# Fitting a nanobody to Blattabacterium dihydrofolate reductase

A surface that mixes exposed aromatic and aliphatic groups with many lysines sets a binder two chemical tasks: to cover the nonpolar patches, and to leave each nearby charge with water or a partner. This site on Blattabacterium dihydrofolate reductase, formed mostly by loops, poses both. Every structure and binding outcome described here is a computational prediction, not a measurement.

Target: MKIVLIAAISENGFIGKNNQLMWHLPNDLKRFKNLTMGETIIMGRKTFESIGKILPKRKNIILTKNKMNFLYLKNKKNIRIVSSIKEIENLTCKKIFVIGGEKTYASTIEKANIIELTLIHKKFHGDTKFPKIDTKKWKKTCEFVYEKDKYHLFNYSFIRFERKK

Starting nanobody: EVQLVESGGGVVQPGGSLRLSCAASGFTFSDYDMYWYRQAAGIERELIASIMRSGIADYVDSVKGRFTISRDNSENTMYLQMNSLRAEDTGLYYCTATDSGRSGPDDDPKYYWGQGTLVTVSS

Backbone model:
Amino acid sequence: MKIVLIAAISENGFIGKNNQLMWHLPNDLKRFKNLTMGETIIMGRKTFESIGKILPKRKNIILTKNKMNFLYLKNKKNIRIVSSIKEIENLTCKKIFVIGGEKTYASTIEKANIIELTLIHKKFHGDTKFPKIDTKKWKKTCEFVYEKDKYHLFNYSFIRFERKK
Amino acid sequence: EVQLVESGGGVVQPGGSLRLSCAASGFTFSDYDMYWYRQAAGIERELIASIMRSGIADYVDSVKGRFTISRDNSENTMYLQMNSLRAEDTGLYYCTATDSGRSGPDDDPKYYWGQGTLVTVSS
């Protein structure tokens, strides 16, 4: 099973503030959809609440110690509630996307194979961070740089990191 | 119906100040990210400032330090305080709102535009 972290971060490593993104990046939303469609995604409770729905055509996994708060979802299609990362190790899927937030990224990065990173070329003052990407463990294998435009106030890059063998 | 109505434009001398307002109706203002665009004669509209629903504000370099964007969610109004105005700031200023693709990462954002307010900086 491959574990892929997908995240958007500022130059100074922040992923959000008050459970919200600090930027408007519509091309990153399209990329997120394209990469995750048809796949299994895992997220923490706060990320699920921020999204506010089960993402269609994907297997949604919510990681929370408070399963009782999510019993209303038990019989819904394409969603599963787990209390630990160990519960996903028994899944038969070939690939799983970790989509946030801070604690979920931190607890999965050492087992991850790929990081699909969006880098916003601006420093932001947030309150949640992405784990440090150790260049001794991770190799940048792909990078596309985009300039700001009518709908993007900032330059941004899509960067793939792969774990060194 | 979504409406965005800009006001506060006018004629001002270089070095002067103006305060633009954008009154919004027809949507839940606190759920929307807001923007100012400007359009000089014969040029495409350019994005100059943003204020996210969280209150985080950002600017293009040409106005940073001179312009301040703000919002008052209780009055459903966004503002642009423009100080140290220059001749190149002359243009039609547009207010824009978006819900960042409604409520999720799967949807394309929808943009609403005002009709604009004219700012003329001349001696």

Numbering runs sequentially along each chain and follows no antibody scheme. The starting nanobody is the first lead, and each candidate is made from, and compared with, the current lead.

## Y111L

In the binder's CDR3 loop, Y111 hydrogen-bonds to target H24 and lies against both H24 and Y151. With leucine there, the candidate is predicted to bind better and becomes the current lead.

L111 makes no lasting contact, but the nanobody shifts. Framework E44 gains a salt bridge and L47 a backbone hydrogen bond, both with target K150, while binder D106 loses its bonds to target K33 and R58. The benefit probably comes from this repositioning.

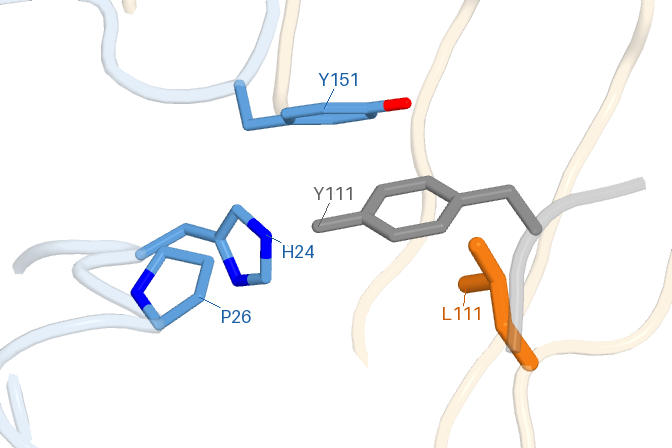
Y111L beside target H24, P26 and Y151, with the old side chain gray, the new one orange and target residues blue. Each close-up shows one of several predicted models, with close polar atoms joined by dashes; some don't hold up in repeat predictions, and the text doesn't count them.

## M52D

Binder M52, in CDR2, rests on target W23 and H24. Aspartate is predicted to bind far worse, and no reliable binding arrangement emerges. A short, charged group is probably costly to bury against these rings.

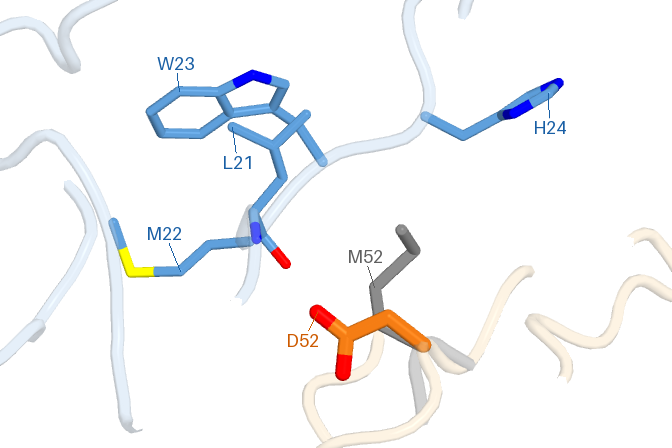
M52D superimposed on the lead's pose, with target L21, M22, W23 and H24.

## T98E and P105Y

In CDR3, T98 has no persistent partner and P105 only grazes target I51 and L55. The pair of replacements is predicted to bind better, and both are carried forward.

E98 hydrogen-bonds to target H24, Y105 meets target F32, and binder S54 and R102 gain hydrogen bonds to target Q20 and S50, respectively. Greater reach plausibly helps at either position, but their contributions cannot be separated.

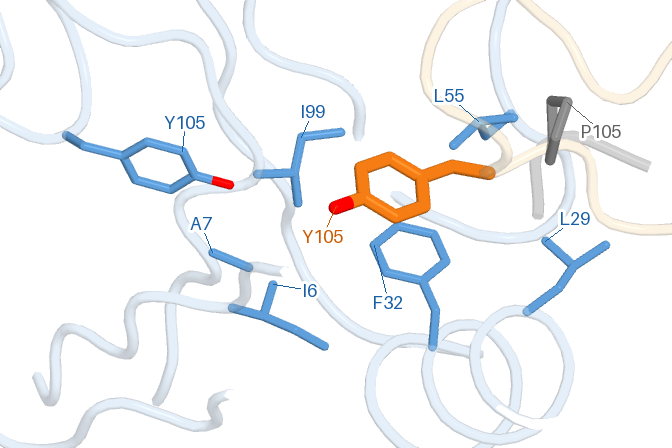
Binder replacement P105Y among target residues including L29, F32, L55 and I99.

## M52F and R102K

Binder M52 covers target W23 and H24, while R102 in CDR3 pairs its backbone with those of target L21 and S50. This candidate is predicted to bind much worse and cannot be placed with confidence. A rigid ring may fit poorly where methionine can bend, although the lysine could also contribute.

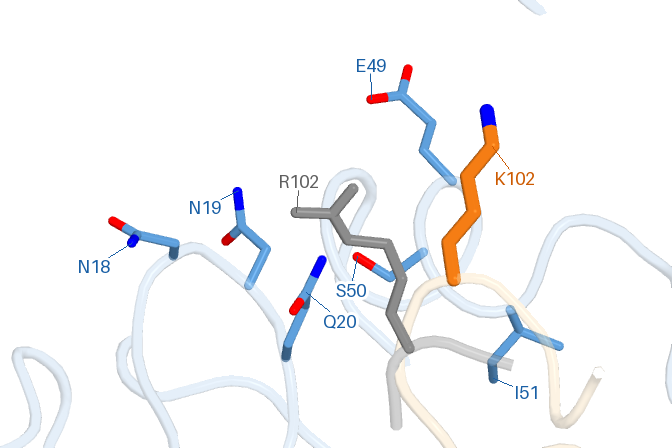
R102K near target N18, N19, Q20, S50 and I51.

## R102V

Here binder R102, bonded to target L21 and S50, is replaced alone. Predicted binding is about the same, so the current lead stays.

V102 lies against target L21 and I51, and binder Y105 reaches target L55, while binder S54 loses its bond to target Q20. New nonpolar contact may offset the lost hydrogen bonds, and the arginine's charge appears dispensable.

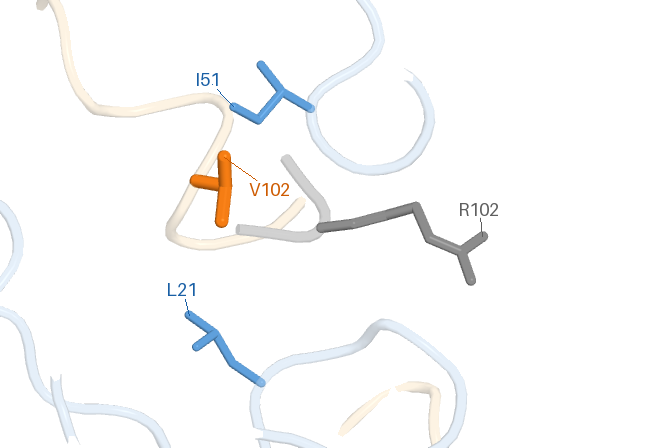
R102V with target L21 and I51, the earlier binder overlaid on the new pose.

## S50F and Y105W

The binder's own S50, in CDR2, lightly touches target L153, and its Y105 contacts target F32. With both enlarged, the nanobody is predicted to bind far worse.

F50 meets target W23, H24, L153 and F154, while W105 meets target F32, I51 and L55 and hydrogen-bonds to R58. However, the binder moves: its M52 and E98 lose target H24, its I56 loses target F124, and its K64 approaches the like charge of target K122. The added bulk seems to displace more useful contacts than it creates.

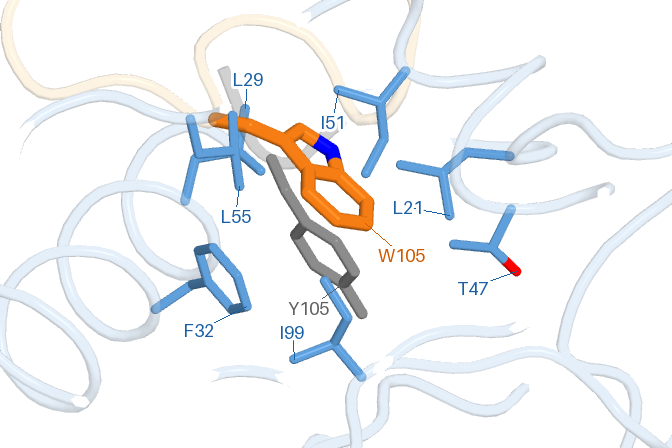
Y105W among target residues including L29, F32, I51 and L55.

## E98L and R102Q

Binder E98 hydrogen-bonds to target H24, and R102 to the backbone of target L21 and S50. The prediction is for much worse binding.

Both new residues only brush those partners, and binder M52 and S54 lose interactions with target H24 and Q20, respectively. Since position 102 tolerates valine, suspicion falls on the loss of glutamate, though neither replacement is tested alone.

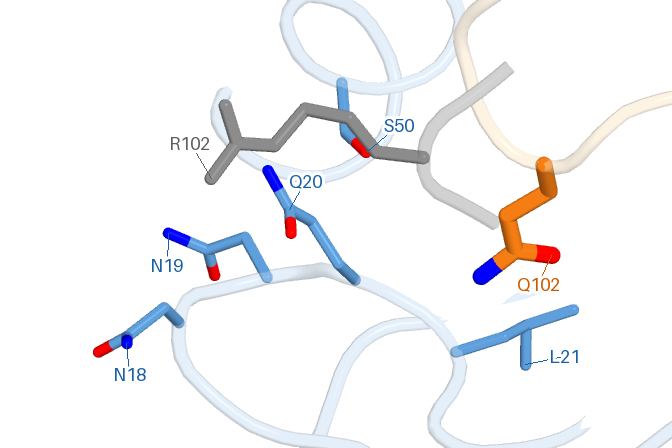
R102Q beside target N18, N19, Q20, L21 and S50.

## M52T and D58I

Within CDR2, M52 sits on target W23 and H24, while D58 forms a salt bridge with target K122 and touches F154. The candidate is predicted to bind far worse, with no dependable pose. Shortening a nonpolar contact and removing a charge pair could each be responsible.

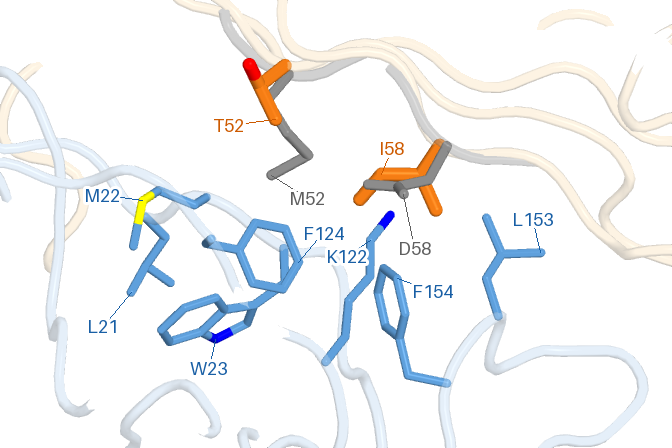
D58I and M52T overlaid on the lead's pose, near target M22, W23, K122, F124 and F154.

## R53Y and S103H

Binder R53 leans on target Q20, and S103 skims target L21, S50 and I51. Putting rings at both positions gives a nanobody predicted to bind much worse. Its placement is uncertain, so no contacts explain the loss, although crowding is possible.

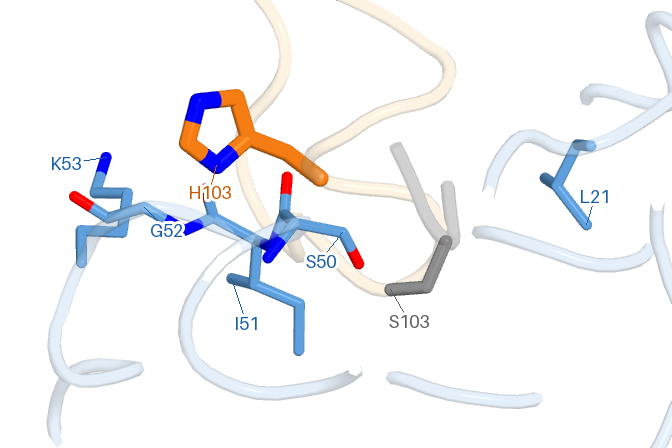
S103H superimposed on the lead's pose, beside target L21, S50, I51, G52 and K53.

## R102W and G104E

Binder R102 bonds to the backbone of target L21 and S50, while G104 makes marginal contact with target L21 and L29. This combination is predicted to bind worse.

W102 settles against target I51, but E104 scarcely reaches target L29 and K33. The pose shifts, breaking the salt bridge from binder D107 to target R58 and parting binder P109 from target L29. The loop may lack room for the larger residues or need glycine's flexibility.

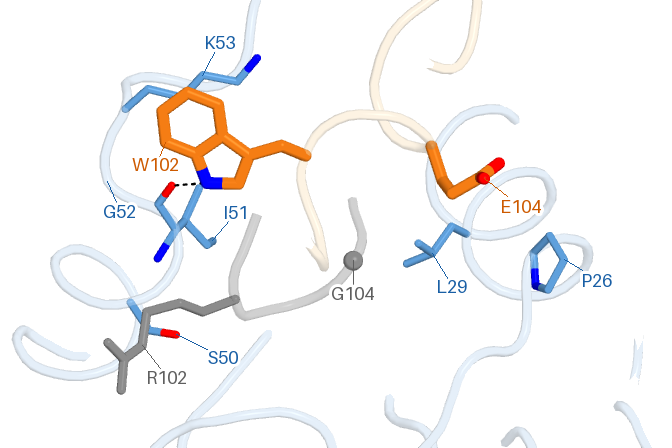
R102W and G104E near target L29, S50, I51 and K53, the earlier binder overlaid on the new pose.

## M52Y and R102Y

Tyrosines replace binder M52, which contacts target W23 and H24, and R102, which bonds to target L21 and S50. The result is predicted to bind far worse and finds no convincing pose. The shared cost of all candidates altering M52 points toward that position, without clearing R102Y.

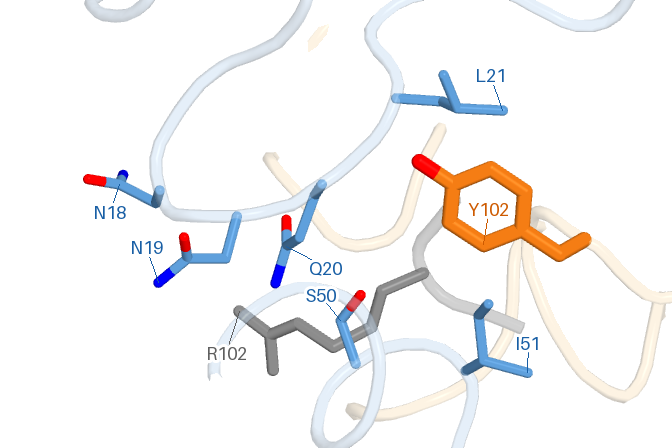
R102Y laid onto the lead's pose, with target residues including Q20, L21, S50 and I51.

## G101P and S103G

Binder G101 and S103 both graze target S50 and I51, and S103 also grazes L21. The candidate is predicted to bind about as well as the current lead, which is retained.

P101 makes little contact. G103 gains a backbone hydrogen bond to target Q20, but binder S54 loses its own, and binder M52 and R102 give up interactions with target H24 and S50, respectively. Gains and losses apparently cancel.

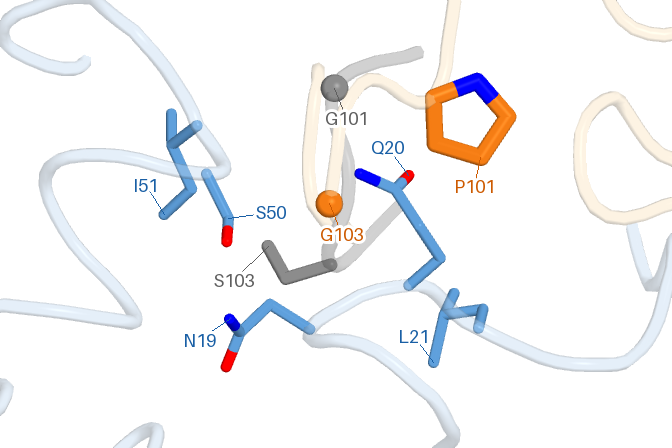
S103G and G101P with target N19, Q20, L21, S50 and I51.

## S54V and G101Y

Binder S54 has a backbone hydrogen bond with target Q20, whereas G101 hardly engages target S50 and I51. Together the replacements are predicted to bind better, and this candidate becomes the current lead.

V54 rests against target Q20. Y101 covers target L21, S50 and I51 and hydrogen-bonds to the L21 backbone. Binder D106 regains its bond to target K33, and D107 switches its salt bridge from target R58 to K57. Tyrosine plausibly suits a nonpolar patch edged by exposed backbone, but the valine or the rearranged loop could also supply the gain.

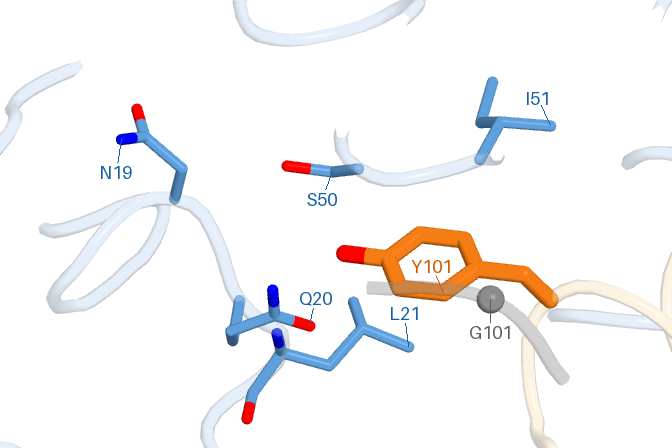
G101Y beside target N19, Q20, L21, S50 and I51.

## Y101G and Y105F

Binder Y101 spans target L21, S50 and I51, and Y105 now lies on target I51 and L55. Predicted binding is essentially unchanged, and the lead keeps both tyrosines.

G101 makes only glancing contact, while F105 touches target F32, I51 and L55. Either phenylalanine compensates for the missing ring, or Y101 matters less than its contacts suggest.

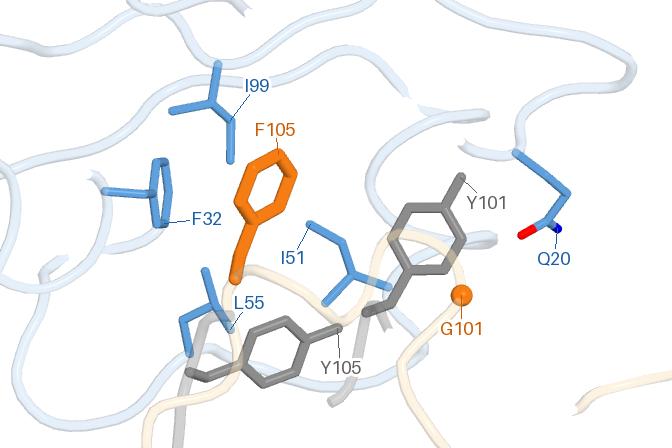
Y105F and Y101G with target Q20, F32, I51, L55 and I99, the earlier binder overlaid on the new pose.

## I56N and D58R

Binder I56 nestles against target M22 and F124, and D58 pairs with target K122 beside F154. The candidate is predicted to bind far worse, without a trustworthy pose. Asparagine probably suits the nonpolar patch poorly, and arginine would face a like charge. Either could account for the loss.

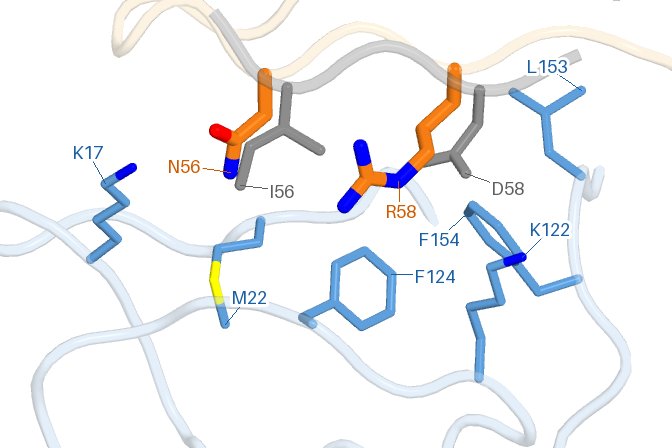
D58R and I56N near target M22, K122, F124, L153 and F154.

## The resulting design and the site's preferences

The best design carries Y111L, T98E, P105Y, S54V and G101Y, and is predicted to bind far better than the starting nanobody.

Final sequence: EVQLVESGGGVVQPGGSLRLSCAASGFTFSDYDMYWYRQAAGIERELIASIMRVGIADYVDSVKGRFTISRDNSENTMYLQMNSLRAEDTGLYYCTAEDSYRSGYDDDPKLYWGQGTLVTVSS

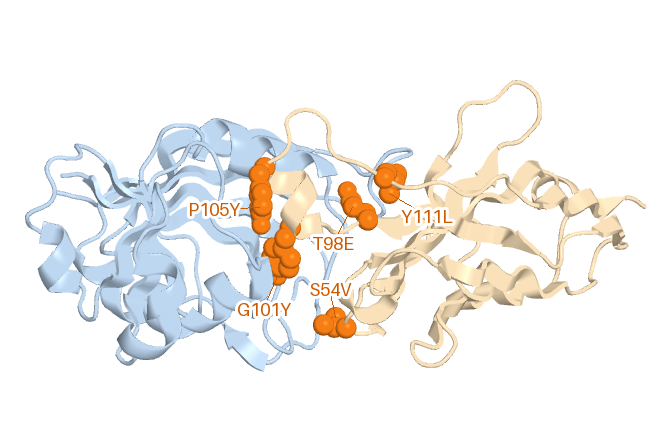
The final complex, with the target pale blue, the binder pale orange and side chains that differ from the start as orange spheres.

The predictions favor keeping the core of CDR2: flexible, nonpolar M52 against target M22, W23 and H24, aliphatic I56 against target M22 and F124, and acidic D58 opposite target K122. The evidence is firmest for M52, the only one of these replaced alone.

Around this core, binder Y35 hydrogen-bonds to target H24, framework Y37 and L47 lie against target Y151, and binder E44 and D61 pair with target K150 and K148, respectively. Leucine is favored over tyrosine at binder position 111, apparently for the pose it permits.

In CDR3, the predictions favor tyrosine or phenylalanine at 105, near target I51 and L55. Binder V54, E98 and Y101 belong to favorable pairs, but their separate value is unknown, and E98 is not among the final design's steady contacts. Position 102 accepts arginine or valine.

The changes to avoid are replacing M52, giving up both the nonpolar residue at 56 and the acid at 58, and adding bulk that moves CDR2 off its partners. At this site, extra contact seems to improve predicted binding only when that core stays in place.